Recognition of an ester cyclase by a helical minibinder

A phenylalanine stands out from one strand of the target, an ester cyclase from Salinirubellus, offering its ring to an approaching helix. Around it lies a sheet of small hydrophobic residues and arginines, with a short helix beyond. Every structure and binding effect described here is computed, and none is measured.

Target sequence: MSDQTTGHDATQRDHAAVVRRYVEEGYNEKDPAVLRETMTDDVVAHGLLGVDGPVEGLDAYAEYAGELLGAFPDVRGELHETFVSGDRVAARWTLAGTHEGPMFGVEPTGESIAVEGVALFRIADGKITEKRYRQDDLGLFEQLGLVEDPTG

Starting binder: MSDEEEYDKLLDLLFRWWDDEDSEEELLEKAKENPELAKLFLLLYKFKKRNSSDYSKKLIKKI

Here is the predicted structure of the unmutated complex.
Amino acid sequence: MSDQTTGHDATQRDHAAVVRRYVEEGYNEKDPAVLRETMTDDVVAHGLLGVDGPVEGLDAYAEYAGELLGAFPDVRGELHETFVSGDRVAARWTLAGTHEGPMFGVEPTGESIAVEGVALFRIADGKITEKRYRQDDLGLFEQLGLVEDPTG
Amino acid sequence: MSDEEEYDKLLDLLFRWWDDEDSEEELLEKAKENPELAKLFLLLYKFKKRNSSDYSKKLIKKI
Repeated sequence: MSDQTTGHDATQRDHAAVVRRYVEEGYNEKDPAVLRETMTDDVVAHGLLGVDGPVEGLDAYAEYAGELLGAFPDVRGELHETFVSGDRVAARWTLAGTHEGPMFGVEPTGESIAVEGVALFRIADGKITEKRYRQDDLGLFEQLGLVEDPTG
Repeated sequence: MSDEEEYDKLLDLLFRWWDDEDSEEELLEKAKENPELAKLFLLLYKFKKRNSSDYSKKLIKKI
């Protein structure tokens, strides 16, 4: 008898479901409408690969997501744990894909990658208002073969 | 303290730690009491350190 979430009431299950939809439908179905349905227009995201500082606003976030999908057109996300308390969610997931498009000026390497990420989300009125994300960016570049000679 | 209250406190500490690393020792001690949340904290901590190394910064800047 295990619950996929650690939520304690229907509101907490709803918040976990928003995050699950964001990860599973957003990455796996590659449908930009999912972002509009799971994030607020004024969403702020921190820790995104290749971006110095926060990404502010849903339009900017969708543009970033489009670049990620272009770089890894077969990307797939697998959600693992979620932990919900009030308007806050902590979640862990794995992203896997093949580097087959340009990524922030890096030509496609053809390498397959799998990276783990953890995000802290805030949710208001059934939508994500803030994402604080970290993944192993160094590990990603190692898997892409881009860190063998730091002097280059 | 109930499980829900402890759980809420750990999530609150995770959000605060993101902003203010001076709370790291408190979070490390509290995380011992909840192994599932400890895993998430340790991953965030590990990724922060690896991503902020001089090597990682030079690589990202080069790109």

The binder has 63 residues, so higher numbers always belong to the target, and lower ones to the binder unless stated otherwise. Its first and third helices lie across the target's Phe83, Val118, Leu120 and Arg134, while its fourth reaches Leu138 and Phe141.

The first trial makes W18Y, in the first helix, where the tryptophan rests against the target's Arg132, Tyr133 and Arg134. Predicted affinity falls relative to the starting design, which remains the current lead. The tyrosine hydrogen-bonds to Arg134 but leaves the other two residues, and the binder's Phe15 loses a backbone hydrogen bond to Arg132. In this setting, the new bond apparently does not repay those losses.

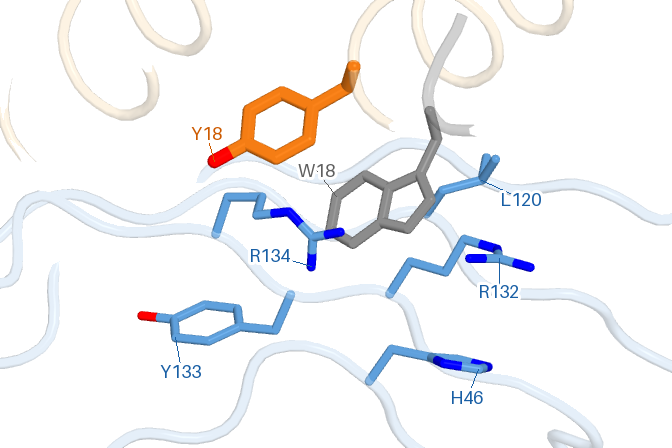
W18Y, with the old side chain gray, the new one orange, and target residues including Arg132, Tyr133 and Arg134 blue. These views use one predicted model apiece and draw its polar contacts as dashes; a bond that most other predictions lack is treated as absent in the text.

Next comes L43D+N51Y+I60Y. In the third helix, Leu43 touches Arg92, Glu116 and Val118, and Asn51 hydrogen-bonds to the target backbone at Gln135 and Asp137. Ile60, in the fourth, grazes Phe141. In prediction, the mutant looks like a long step backward. No reliable pose emerges. A carboxylate beside Glu116 and the removal of the asparagine's amide are both plausible causes.

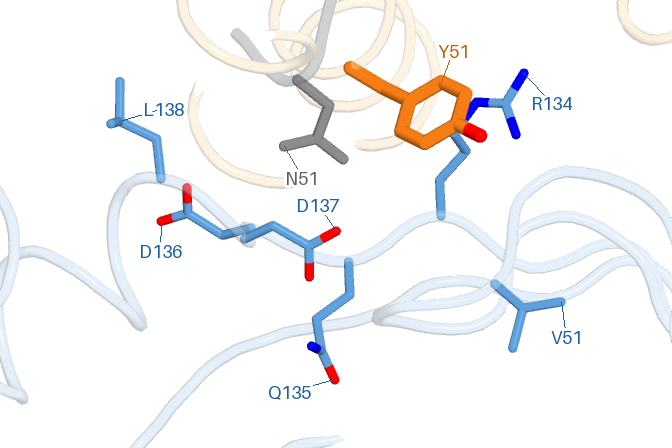
N51Y beside the target's Gln135, Asp136 and Asp137.

I60Y is then tried alone, replacing the isoleucine at the edge of Phe141. Carrying it, the binder forms a modelled interaction that about matches the current lead's, and the mutation is not kept. The ring settles against Phe141 without evident benefit. The preceding loss therefore probably arose at position 43, position 51 or both.

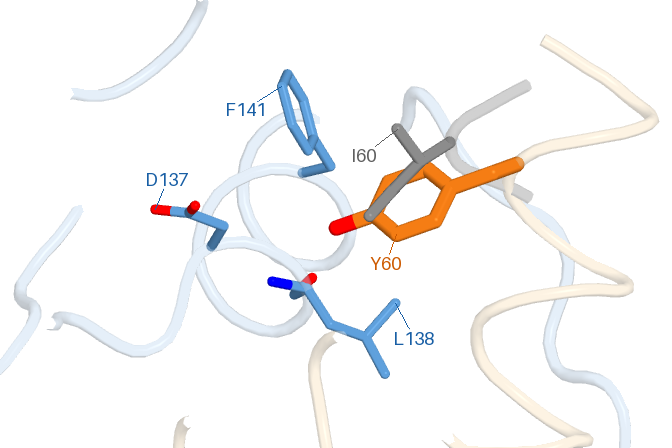
I60Y near the target's Asp137, Leu138 and Phe141, with the old binder laid onto the new pose.

L11I alters a first-helix leucine that lies over Phe83, Val84 and Ser85. For this variant, predicted affinity rises, and it becomes the current lead. Isoleucine keeps Phe83 and Ser85, and the binder's Leu40 gains Ala91, although Asp8 loses its salt bridge to Arg88. Branching nearer the backbone may let the helices seat better on the sheet.

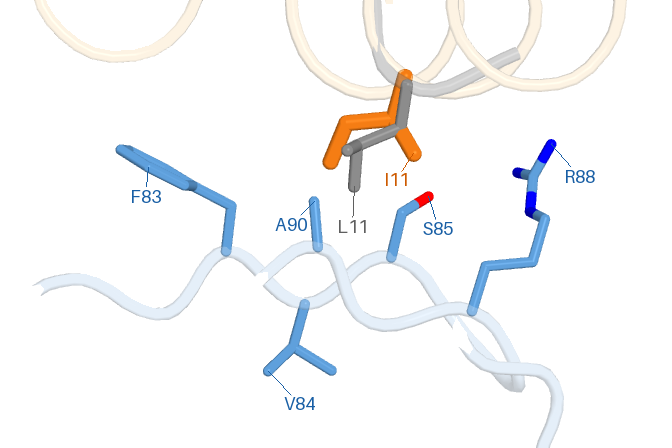
L11I against the target's Phe83, Val84 and Ser85.

Y7T+K58R+K62E changes Tyr7, which leans on Phe83 and hydrogen-bonds to the backbone of Val84, and two fourth-helix lysines with no lasting target contact. The computed result looks like a wash, and the current lead stays. Threonine still reaches Phe83, suggesting that position 7 can manage without a ring.

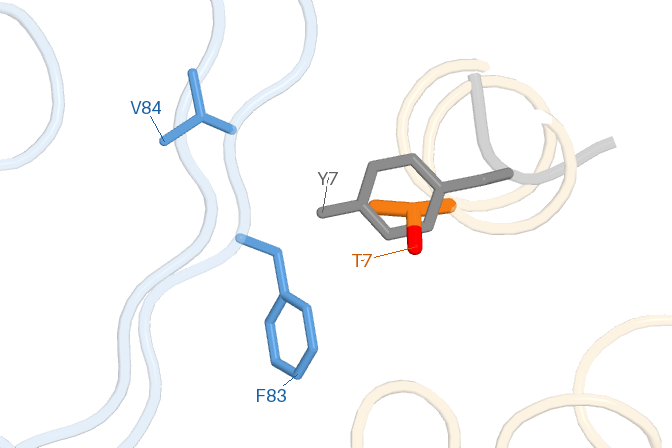
Y7T beside the target's Phe83 and Val84.

In W18Y+E36G+I60Y, the outgoing tryptophan touches Leu120 and Arg132 through Arg134, Glu36 lies against Phe83, and Ile60 has no steady partner. The predicted interaction is stronger than the current lead's, and all three mutations are carried forward. Tyr18 now keeps the tryptophan's neighbours, adds the target's His46 and hydrogen-bonds to the backbone of Tyr133. Gly36 only brushes Phe83, and Tyr60 the target's Gly50. Neither tyrosine helped alone, so removing the glutamate from a hydrophobic ring may matter, but E36G is not isolated and Ile11 is now present too.

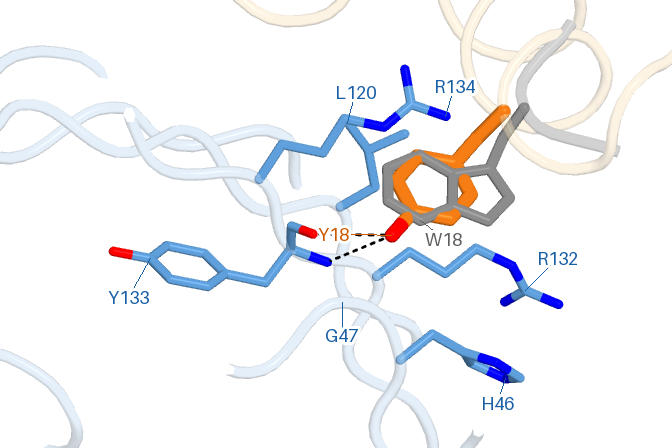
W18Y among the target's His46, Leu120, Arg132, Tyr133 and Arg134.

Y7W+Y18R+L40A replaces the tyrosines bonded to the backbone of Val84 and Tyr133, along with a leucine nestled among Phe83, Ala90, Ala91, Arg92 and Val118. Expected affinity falls steeply. The variant cannot be placed with confidence. Alanine would probably leave a hollow, and Arg18 would face the target's Arg132 and Arg134, but the effects cannot be separated.

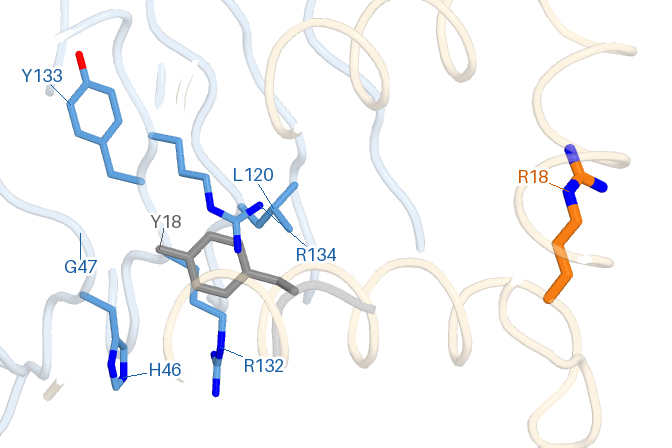
Y18R near the target's Arg132, Tyr133 and Arg134, with the variant laid onto the earlier design's pose.

N51Y, now alone, replaces an amide that hydrogen-bonds to the backbone of Gln135, Asp137 and Leu138. As modelled, the mutant looks like a step backward. Tyrosine makes none of these bonds and merely skims Asp137, while the binder's Arg50 stops resting on Asp136. This stretch of target backbone seems to suit a short polar partner.

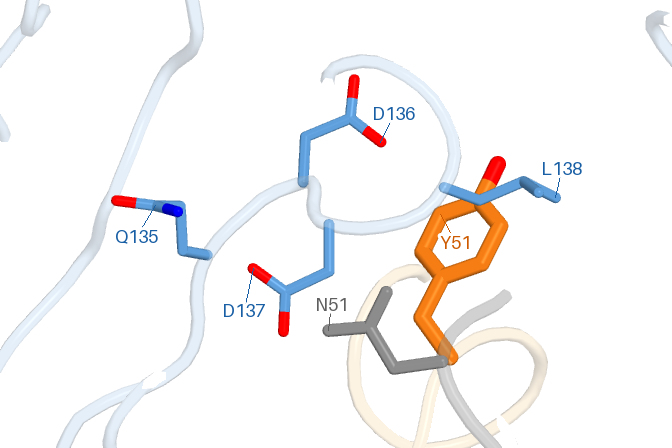
N51Y alongside the target's Gln135 through Leu138.

L14W+L43I+L59N changes a leucine in each contacting helix: Leu14 on Leu120, Leu43 on Arg92, Glu116 and Val118, and Leu59 on Phe141. Carrying these, the binder forms a far weaker predicted interaction than the current lead. Without a trustworthy pose, crowding by tryptophan and a polar amide against Phe141 remain only candidate explanations.

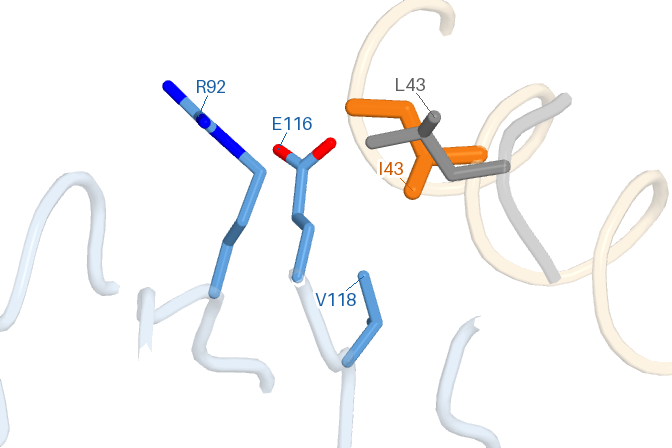
L43I beside the target's Arg92, Glu116 and Val118.

The next trial is D19E+F47W+Y55R. Asp19 forms a salt bridge with Arg132, Phe47 covers Glu116 and Arg134 through Asp136, and Tyr55 meets Leu138. Computed affinity falls sharply. Glu19 keeps the bridge but approaches the like-charged Glu130, and Arg55 shifts to Pro150. Trp47 spreads onto Gly117 and Val118 while Leu43 loses Arg92 and Val118, as though the larger ring displaces its neighbour.

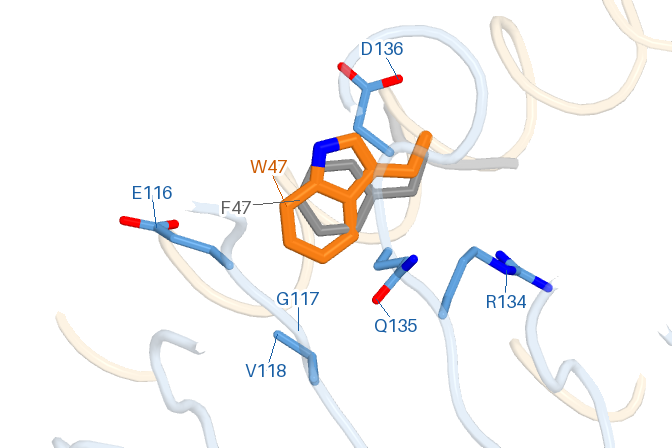
F47W among the target's Glu116, Val118, Arg134 and Asp136.

D19E by itself lengthens the acid paired with Arg132 by one methylene. In prediction, this looks like a large step backward, enough that it could account for the previous result. The salt bridge survives, but the binder's Tyr7 and Tyr18 lose packing against Val84 and Tyr133, respectively. The longer chain may nudge the first helix out of place, though these modest changes hardly explain so large a loss.

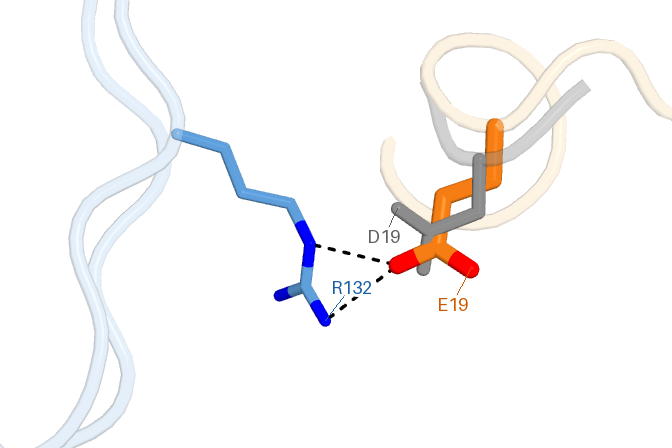
D19E beside the target's Arg132.

D19L+L37E+Y45F replaces the same aspartate, a leucine touching Phe83, and a tyrosine with no regular target partner. The modelled interaction is far weaker than the current lead's. No dependable pose is found, but leucine cannot form a salt bridge with Arg132, and a charge beside Phe83 may add to the cost.

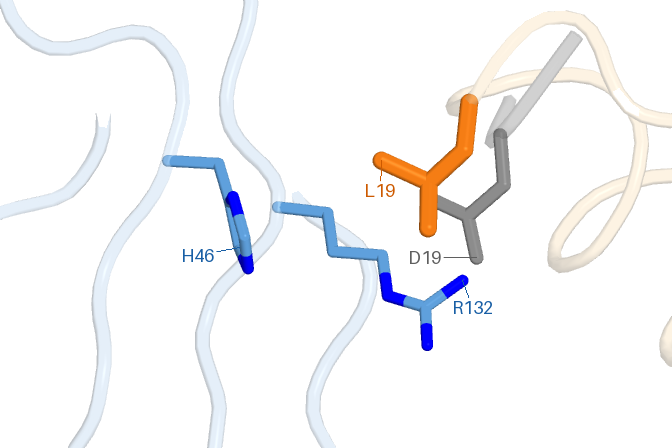
D19L near the target's His46 and Arg132.

D12E+Y55E+L59M alters Asp12, salt-bridged to Arg88, and the fourth-helix residues resting on Leu138 and Phe141. Predicted affinity rises, and this variant becomes the current lead. Glu12 scarcely reaches Arg88, Glu55 lies against Val147, and Met59 spans Phe141 and Leu146. Elsewhere, Ile11 gains Arg88, Phe15 gains Arg122 and Ile63 gains the target's Leu49. Broader packing plausibly outweighs the lost bridge, although no single mutation can take the credit.

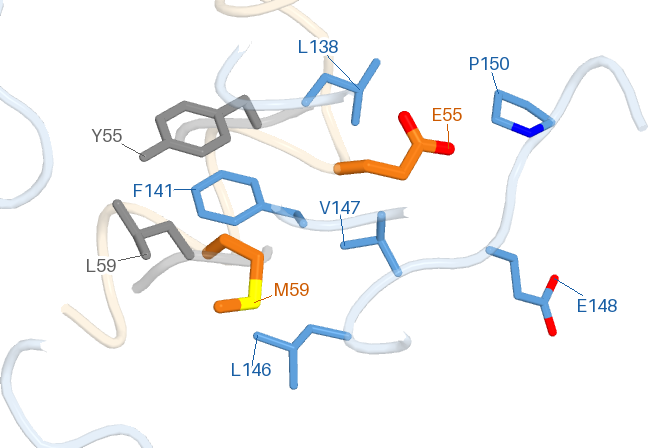
Y55E+L59M near the target's Leu138, Phe141, Leu146 and Val147, with the old binder laid onto the new pose.

Y18Q+D19E+I63L changes the tyrosine bonded to Tyr133, the aspartate paired with Arg132, and the terminal isoleucine, which touches the target's Leu49, Gly50, Phe104 and Phe141. By computation, the mutant looks like a major setback. Gln18 hydrogen-bonds to Arg134 but leaves Tyr133, and Leu63 loses Phe104. Glu19 bridges to both Arg122 and Arg132 while nearing Glu130. Given its effect alone, D19E is a likely contributor despite the added bridge.

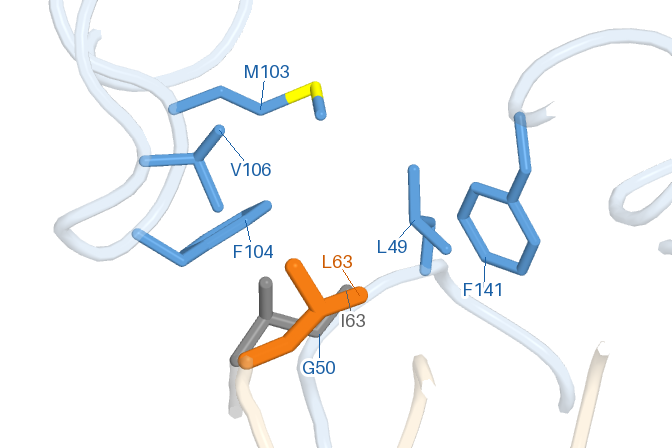
I63L among the target's Leu49, Gly50, Phe104 and Phe141.

Y7I+D8E+K62I replaces Tyr7 on Phe83 and Val84, Asp8 with its hydrogen bond to Ser85, and Lys62 at the fringe of Phe104. The predicted interaction roughly matches that of the current lead, which is retained. All three new side chains make only glancing contact, while Phe15 trades Val89 and Phe121 for Arg132. These outlying positions appear tolerant.

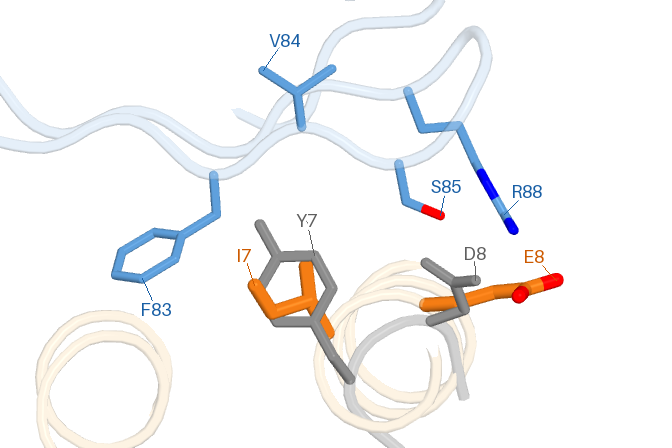
Y7I+D8E beside the target's Phe83, Val84 and Ser85.

L14I+K48R+E55D makes conservative exchanges at residues touching Leu120, Arg134 and Val147, respectively. Expected affinity stays about level, and the current lead is unchanged. Ile14 and Asp55 keep their partners, whereas Arg48 brings its positive charge close to Arg134. Any repulsion is presumably small or offset.

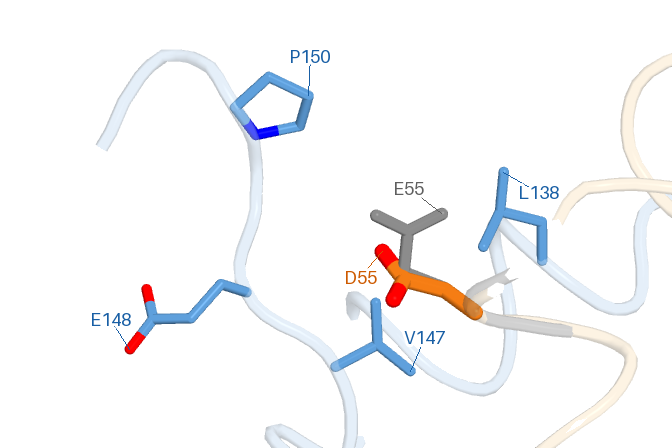
E55D near the target's Leu138, Val147 and Pro150.

I11M+L14D+F15M alters the hydrophobic face of the first helix. Ile11 touches Phe83, Ser85 and Arg88, Leu14 meets Leu120, and Phe15 covers Arg88, Val89 and Leu120 through Arg122. In prediction, the mutant looks like a severe step backward. Met11 holds Phe83 and Val84, Asp14 finds no steady partner, and Met15 keeps only Arg88 and Leu120. Tyr18 also loses Leu120, so uncovering that target leucine is a likely cause.

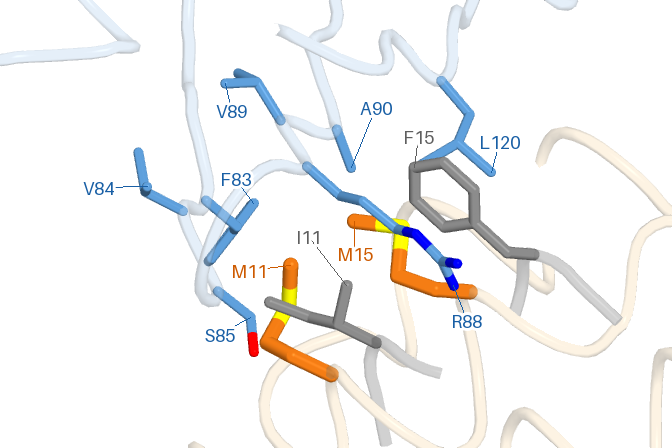
I11M+F15M against the target's Phe83, Val84, Arg88 and Leu120.

The best design overall carries L11I+D12E+W18Y+E36G+Y55E+L59M+I60Y. It is predicted to bind far better than the starting design, and its interface is modelled with confidence.

Final binder: MSDEEEYDKLIELLFRWYDDEDSEEELLEKAKENPGLAKLFLLLYKFKKRNSSDESKKMYKKI

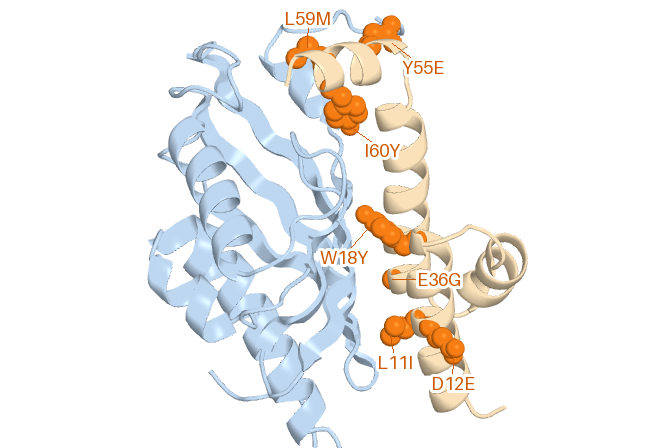
The whole final complex, with the target pale blue, the binder pale orange and the side chains that differ from the start as orange spheres.

Against this target, the predictions favor hydrophobic cover for the sheet around Phe83, Val118 and Leu120. The binder supplies it with isoleucine at 11, aliphatic side chains at 14, 37, 40, 43 and 44, and phenylalanines at 15 and 47. A second patch, around the target's Phe141, takes Met59 and Ile63, joined in the final model by Tyr60, which also hydrogen-bonds to Asp137. Much of this evidence comes from combined mutations or contacts alone, so it supports the pattern more firmly than each residue.

Among polar contacts, the predictions favor short side chains of the appropriate reach: aspartate at 19 for Arg132, and asparagine at 51 for the backbone around Asp137. Position 18 suits an aromatic ring, with tyrosine succeeding only alongside other mutations, and Arg50, never varied, pairs with Asp136 and Glu142. Positions 7, 8, 58 and 62 appear to allow latitude. The predictions argue against lengthening Asp19 or putting a bulky ring at 51 and, less directly, against charges, hollows or oversized side chains in the hydrophobic face.